User: The target is a DUF3263 domain-containing protein from Gordonia.

Target sequence: MARSATVGHADELIRFARAWAPFGGPGDEVFVTFGVGQAEFYQRVMSALATNSGGLPVCEAADLQRHCRRQLALLRAGARPSR

Starting nanobody, numbered sequentially along the chain: QVQLQESGGGLVQAGGSLRLSCAASGGTSSLIAMAWFRQAPGKAREFAAGIHLELGVTDYEDSVKGRFTISRDNAKNTMYLQMNSLKPEDTAVYYCAAIKGLYVPSRNSESGYDYWGKGTQVTVSS

Folding the sequences together gives this model.
Amino acid sequence: MARSATVGHADELIRFARAWAPFGGPGDEVFVTFGVGQAEFYQRVMSALATNSGGLPVCEAADLQRHCRRQLALLRAGARPSR
Amino acid sequence: QVQLQESGGGLVQAGGSLRLSCAASGGTSSLIAMAWFRQAPGKAREFAAGIHLELGVTDYEDSVKGRFTISRDNAKNTMYLQMNSLKPEDTAVYYCAAIKGLYVPSRNSESGYDYWGKGTQVTVSS
């Protein structure tokens, strides 16, 4: 119940982040899918990776964590690498 | 060693359509994503469209959204780019590219793509 009752839960957040990471991140698709801004999205993904990893191999989880930290830092500085 | 081979390029009138194909061979099971880059005369090579090979997410450069559609036939290890409503500014060499590694690069960084095809010319006449 908890996982299905919380749209945007840890596994779905991680899956979404994985899918968009090769393309610099989801941009506005985050709001459409999860109802949050990009900075909050990356914070939630990082939290999910710390507690669940989404069943990812250790190396992939580390790479995604690094990606999220980079994206969050760029958003806080007012820049994004996709541009 | 993964090899990528583009086909389907050619000459087309403005407003027309063209479908590009990229056949992947070799150790393709390790690929994470594939993309089309394009290089117009006198310009840098730029991302046009990409697809995540397992999760199916697609992304497009703004100038091609709504006109180009990227897709993949997993059974054939082939990626496609359907290009509709073509404009003269779409004239370019189109390159297929693929990512193998665990690291997730920026889409606009050519250095993040491990494998490249030779390119196929698309020319759109007015």
């Amino acid at each position: 119940m908890a996982r299905s009752a919380t749209v945007g839960h840890a596994d779905e957040l991680i899956r979404f982040a994985r899918a968009w990471a090769p393309f610099g991140g989801p941009g506005d698709e985050v709001f459409v899918t999860f109802g949050v801004g990009q900075a909050e999205f990356y914070q939630r993904v990082m939290s999910a990776l710390a507690t669940n990893s989404g069943g990812l191999p250790v190396c992939e989880a580390a790479d995604l964590q690094r990606h999220c930290r980079r994206q969050l830092a760029l958003l806080r500085a007012g820049a994004r690498p996709s541009r | 060693q993964v090899q990528l081979q583009e086909s389907g390029g050619g000459l087309v009138q403005a407003g027309g359509s063209l479908r590009l194909s990229c056949a992947a061979s070799g150790g393709t099971s390790s690929l994470i994503a594939m993309a089309w880059f394009r290089q117009a005369p006198g310009k840098a090579r730029e991302f046009a469209a990409g697809i995540h090979l397992e999760l199916g997410v697609t992304d497009y450069e703004d100038s091609v959204k709504g006109r180009f559609t990227i897709s993949r036939d997993n059974a054939k290890n082939t990626m496609y780019l359907q290009m509709n409503s073509l404009k003269p500014e779409d004239t370019a060499v189109y390159y297929c590219a693929a990512i193998k590694g665990l690291y997730v690069p920026s889409r606009n960084s050519e250095s993040g793509y491990d494998y490249w095809g030779k390119g196929t010319q698309v020319t759109v006449s007015s």

Advisor: All structures and binding outcomes here are computed, and none has been checked by experiment.

User: What does R107Q in CDR3 do?

Advisor: It is predicted to be tolerated, with no real gain. The starting nanobody has no reliable placement on the target, so Arg107 offers no contacts for comparison. Gln107 lies against the target's loop residues Phe23 and Gly24 and hydrogen-bonds to the Phe23 backbone, but the start remains the current lead.

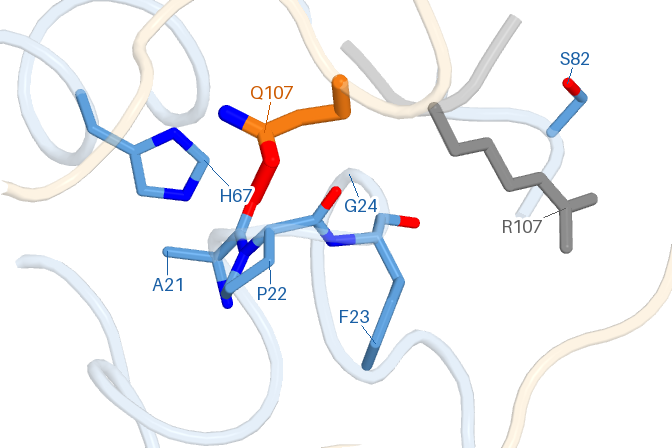
R107Q near the target's Phe23 and Gly24, with the old side chain in gray, the new one in orange and target residues in blue. Only one of the repeated predictions is pictured each time, with dashes for its possible hydrogen bonds; only those that persist from model to model count as bonds in the text.

User: And R107F, at the same position?

Advisor: Predicted binding is weaker. The placement is uncertain with either residue, so contacts cannot explain the loss. Since glutamine is tolerated, this position may prefer a flexible, polar side chain to an aromatic ring.

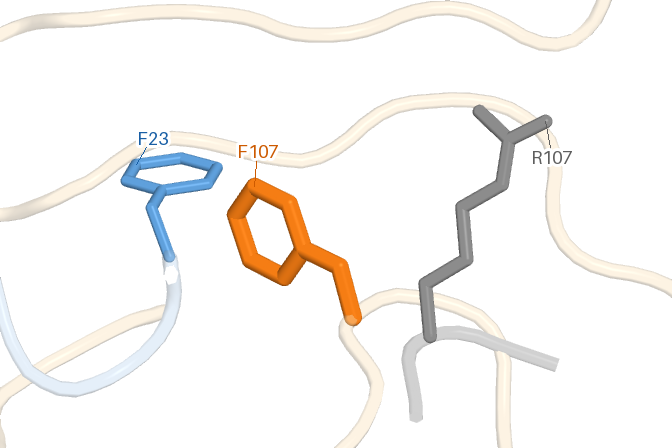
R107F near the target's Phe23, with the old binder laid onto the new pose.

User: What about V57I in CDR2 together with Y113Q in CDR3?

Advisor: The pair is predicted to be damaging. One substitution lengthens a branched hydrophobic side chain, and the other trades a ring for an amide. The mutant finds no dependable position on the target, and neither change can be blamed alone.

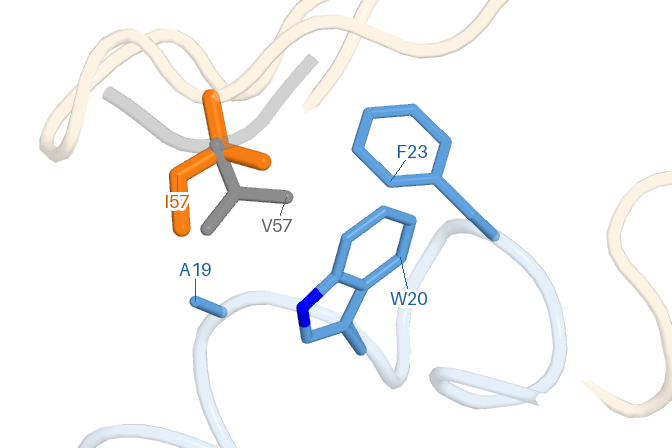
V57I with the target's Ala19, Trp20 and Phe23.

User: How does a mutant with I51Y and H52I, both in CDR2, fare?

Advisor: It has weaker predicted binding than the start. A large ring arrives at position 51 while position 52 loses its polar imidazole, but with the docking still unresolved, the cause is unclear.

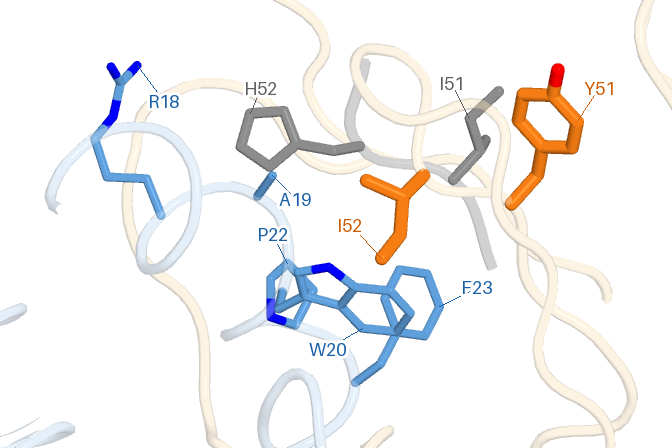
I51Y and H52I with the target's Arg18, Ala19, Trp20, Pro22 and Phe23.

User: What happens when D59R reverses a charge in CDR2?

Advisor: Predicted binding is essentially unchanged. Where Asp59 has no trustworthy contacts, Arg59 rests on the target's Trp20 and Phe23 and hydrogen-bonds to the backbone of Phe23 and Gly25. Arginine suits both aromatic faces and backbone carbonyls, yet that brings no net benefit, and the substitution is not kept.

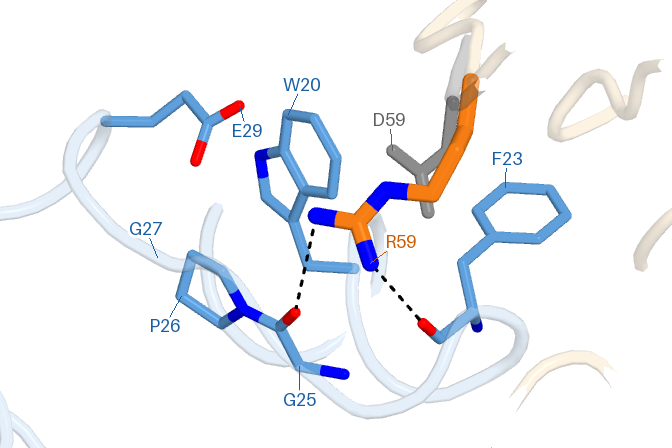
D59R with the target's Trp20, Phe23, Gly25 and nearby residues.

User: And H52R on its own?

Advisor: That substitution is predicted to be damaging. A compact ring becomes a long, positively charged chain, and the nanobody still lacks a credible binding position, so no particular contact accounts for the result.

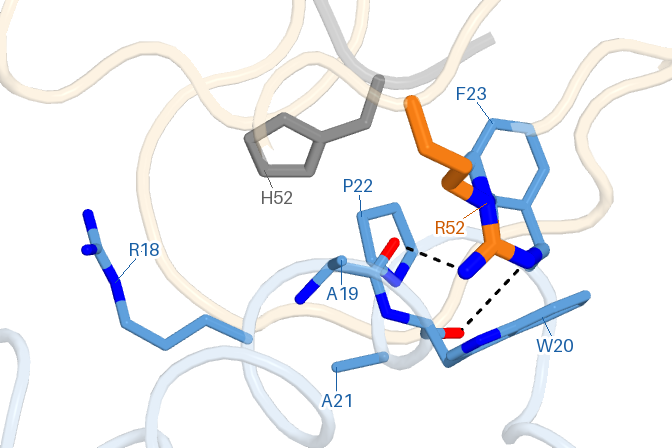
H52R with the target's stretch from Arg18 to Phe23.

User: What does Y113W do in CDR3?

Advisor: It is predicted to be advantageous, and this mutant becomes the current lead. The previously uncertain complex now has a defined arrangement, with Trp113 against the target's Phe23. The binder's Ala33 and Val57 also touch that ring. The broader indole probably helps enclose it in a hydrophobic pocket.

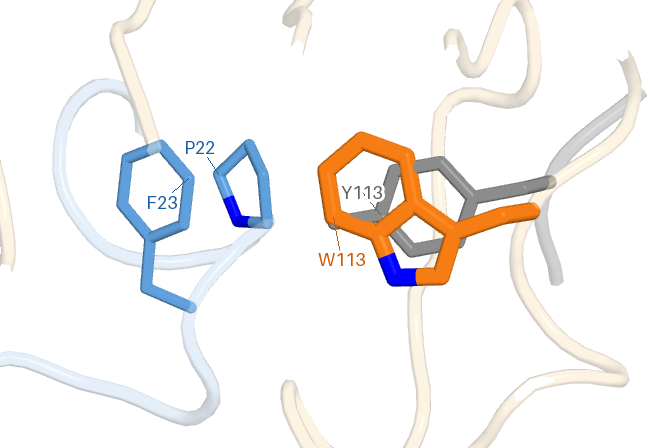
Y113W with the target's Pro22 and Phe23.

User: With Trp113 in place, what about L102I in CDR3?

Advisor: The model finds it tolerated, with little difference either way. Leu102 lies along the target's helical Glu60 and Asp63, whereas Ile102 meets Ala21 and Pro22, and the binder's Val57 loses touch with Phe23. One patch of packing seems to substitute for another. The current lead keeps leucine.

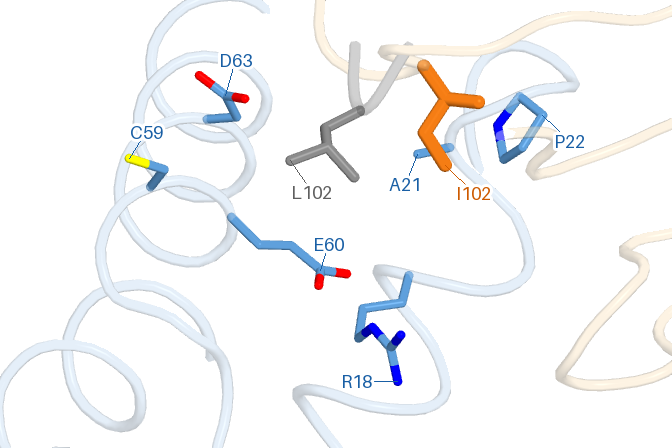
L102I with the target's Ala21, Pro22, Glu60 and Asp63.

User: And A33V in CDR1?

Advisor: Predicted binding is weaker. Ala33 sits against the target's Pro22 and Phe23, and with valine the nanobody can no longer be placed reliably. The likely reason is crowding, since a space that fits one methyl group may not accept a branched side chain.

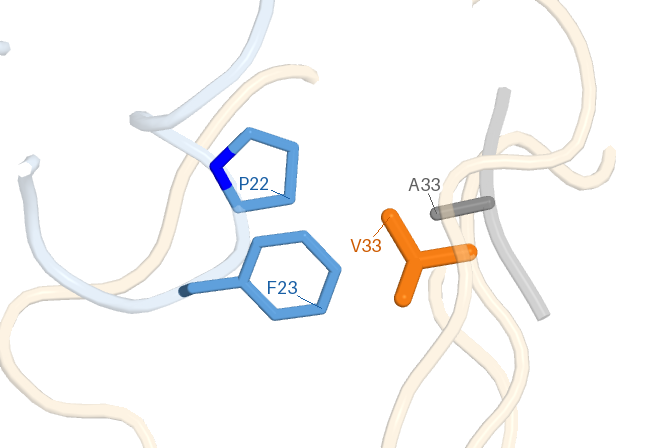
A33V with the target's Pro22 and Phe23.

User: What about combining V57T with W113F?

Advisor: Together they are predicted to be damaging. In the current lead, Val57 covers the target's Ala19, Trp20 and Phe23, and Trp113 also meets Phe23. The mutant loses that well-defined arrangement. Threonine brings a hydroxyl to a nonpolar patch and phenylalanine offers less surface than tryptophan, so either could be responsible.

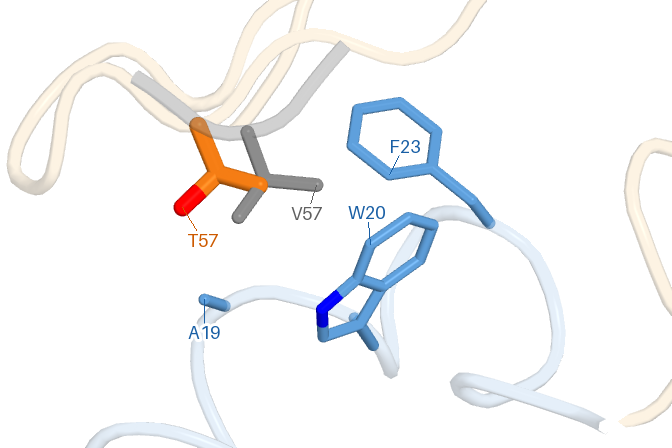
V57T with the target's Ala19, Trp20 and Phe23.

User: How do Y103F and P105D in CDR3 work out?

Advisor: Predicted binding is stronger, and both are carried into the current lead. Tyr103 and Pro105 each lean on the target's Arg70 beforehand. Afterwards Asp105 keeps that packing and adds a salt bridge to Arg70, while Phe103 lies against the target's Ala21, Asp63 and His67.

The binder's Val104 also shifts from Pro22 to Phe23 and makes a backbone-to-backbone hydrogen bond with Ala21, although Val57 gives up Phe23. The charge pairing is an appealing explanation, but this mutant alone cannot separate the substitutions.

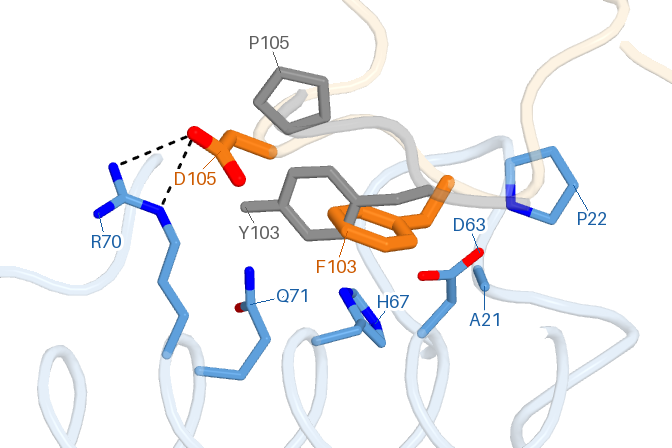
Y103F and P105D with the target's Ala21, Asp63, His67 and Arg70.

User: What does L102S do on that background?

Advisor: It is predicted to be damaging. Leu102 here rests on the target's Asp63 and Leu64, while Ser102 only grazes Asp63. Serine is probably too small and polar to replace leucine's packing against this helix.

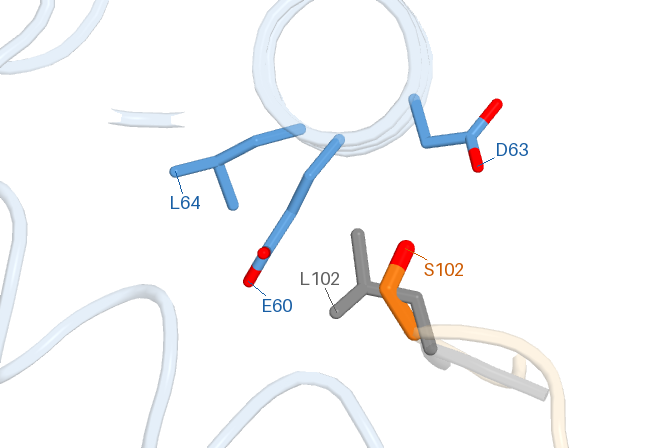
L102S with the target's Glu60, Asp63 and Leu64.

User: And F103Y, which restores the original residue?

Advisor: The reversal is predicted to be advantageous and becomes the current lead. Tyr103 touches the same target residues as Phe103, namely Ala21, Asp63 and His67. Elsewhere, the binder's Leu55 loses Arg15 and Leu102 loses Leu64, so the contacts do not explain the gain, though a hydroxyl may suit the partly polar surroundings.

This mutant differs from the earlier Y113W design only by P105D, which points to the aspartate as the useful half of that pair.

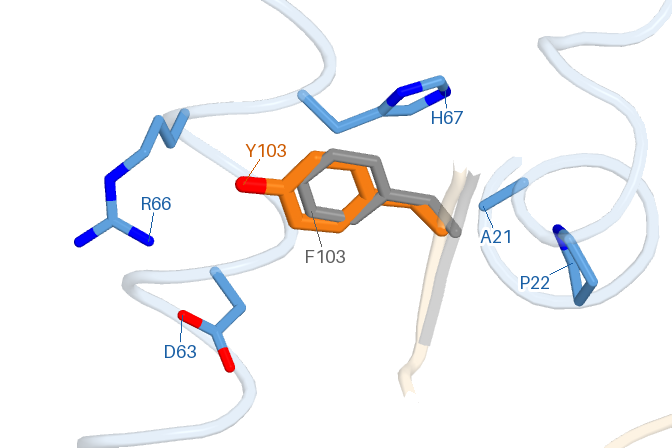
F103Y with the target's Ala21, Asp63 and His67.

User: What about D59S together with W113L?

Advisor: Predicted binding is much weaker. Asp59 lies against the target's Trp20 and Phe23 and forms a salt bridge with Arg83, but Ser59 retains only Phe23. Leu113 makes no lasting contact where Trp113 reaches Phe23.

The binder's Tyr103 also leaves Ala21, and Val104 loses both its backbone hydrogen bond and its packing on Phe23. New contacts from His52, Leu55 and Leu102 do not compensate. The grip around Phe23 appears to loosen, though each substitution's share is unknown.

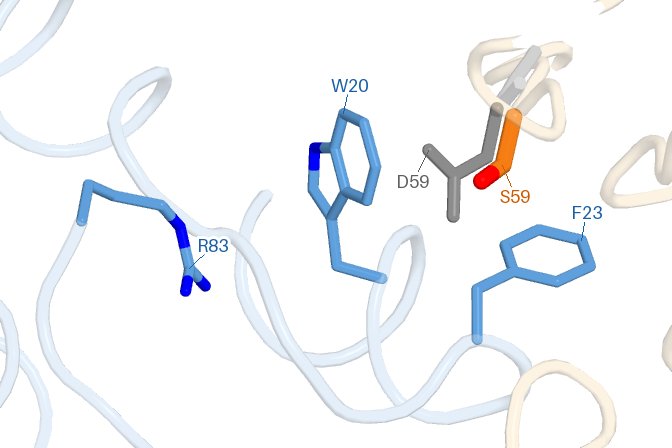
D59S with the target's Trp20, Phe23 and Arg83.

User: How does L102S behave now that position 103 is tyrosine?

Advisor: Here it is predicted to be severely damaging. Leu102 lies along the target's Glu60 and Asp63, while Ser102 holds on to nothing consistently. The binder's Val104 also loses its backbone bond to Ala21, and although His52 gains a hydrogen bond to the Arg18 backbone and Tyr103 reaches Leu64, the loss stands. Leucine's bulk may help brace CDR3 in position.

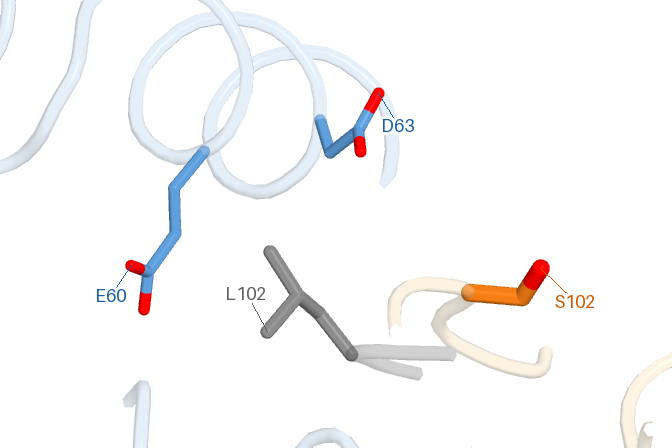
L102S with the target's Glu60 and Asp63.

User: And L55E in CDR2?

Advisor: The mutant has far weaker predicted binding. Leu55 covers the target's helical Arg18 and Ala19. Glu55 keeps Ala19 and forms a salt bridge with Arg15, but leaves Arg18. An exposed ion pair may be poor compensation for hydrophobic packing, and the new charge sits next to the binder's own Glu54, which could add repulsion.

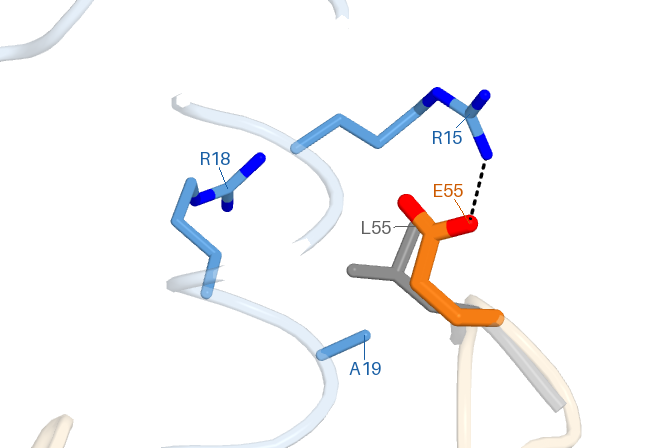
L55E with the target's Arg15, Arg18 and Ala19.

User: What do L102F and D105Y do together?

Advisor: They are predicted to be strongly damaging. Phe102 meets the target's Glu60 and Asp63, just as leucine does. Tyr105 lies against Arg70 and Leu74, but lacks the salt bridge to Arg70 and the backbone hydrogen bond to Gln71 that Asp105 provides. The binder's Val104 picks up Pro22. The lost polar contacts are a plausible cause, though a poor fit of the ring at position 102 cannot be excluded.

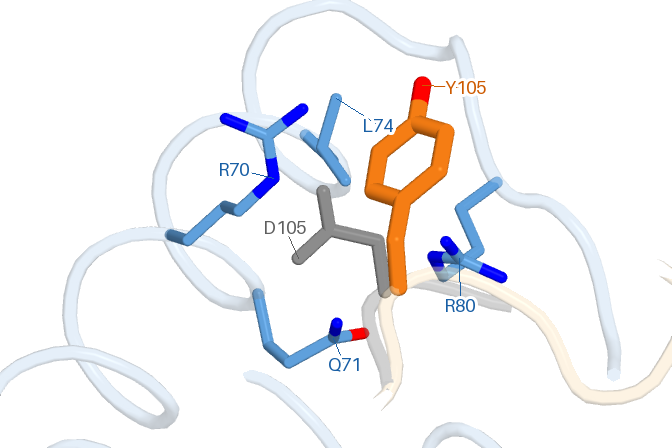
D105Y with the target's Arg70, Gln71, Leu74 and Arg80.

User: Which design comes out best overall?

Advisor: The current lead, which differs from the start by P105D and Y113W. Its predicted binding is much stronger than the start's, and its interface is modelled with confidence.

Final sequence: QVQLQESGGGLVQAGGSLRLSCAASGGTSSLIAMAWFRQAPGKAREFAAGIHLELGVTDYEDSVKGRFTISRDNAKNTMYLQMNSLKPEDTAVYYCAAIKGLYVDSRNSESGWDYWGKGTQVTVSS

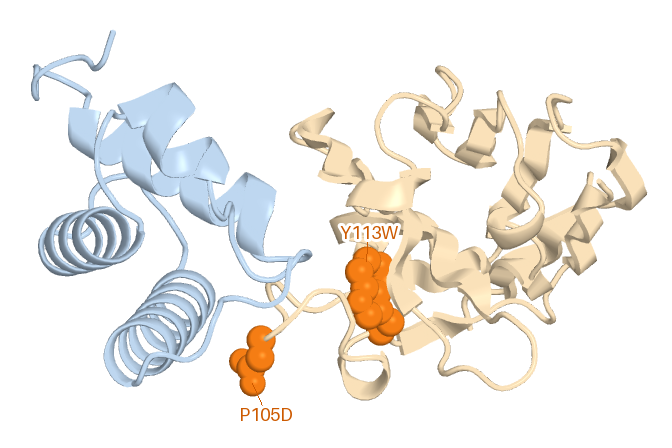
The whole final complex, with the target in pale blue, the binder in pale orange and the side chains that differ from the start as orange spheres.

User: So what does this target want from a binder?

Advisor: The predictions favor a snug, largely hydrophobic enclosure for the target's Phe23. The binder's Ala33, framework Phe47, Asp59, Val104, Arg107 and Trp113 all touch it. Position 113 does best with a large aromatic side chain, and position 33 with a small one. Alongside, His52, Leu55 and Val57 cover the target's stretch from Arg18 to Pro22, and the backbone of Val104 bonds to Ala21.

Against the target's helix from Glu60 to Gln71, the predictions favor a bulky aliphatic residue at binder position 102, tyrosine over phenylalanine at 103, and aspartate at 105. Acidic binder residues pair with the surrounding target arginines: Asp105 with Arg70, Glu54 with Arg18 and Asp59 with Arg83. Of these, Asp105 has the clearest support.

The single substitutions to avoid are valine at 33, serine at 102, glutamate at 55 and, at least in the starting design, arginine at 52 and phenylalanine at 107. Shrinking Trp113 also looks risky, although it is only tested alongside other changes. Above all, a new salt bridge is no guarantee of better predicted binding: it accompanies a gain at 105, where the packing on Arg70 survives, and a large loss at 55, where a leucine is sacrificed for it.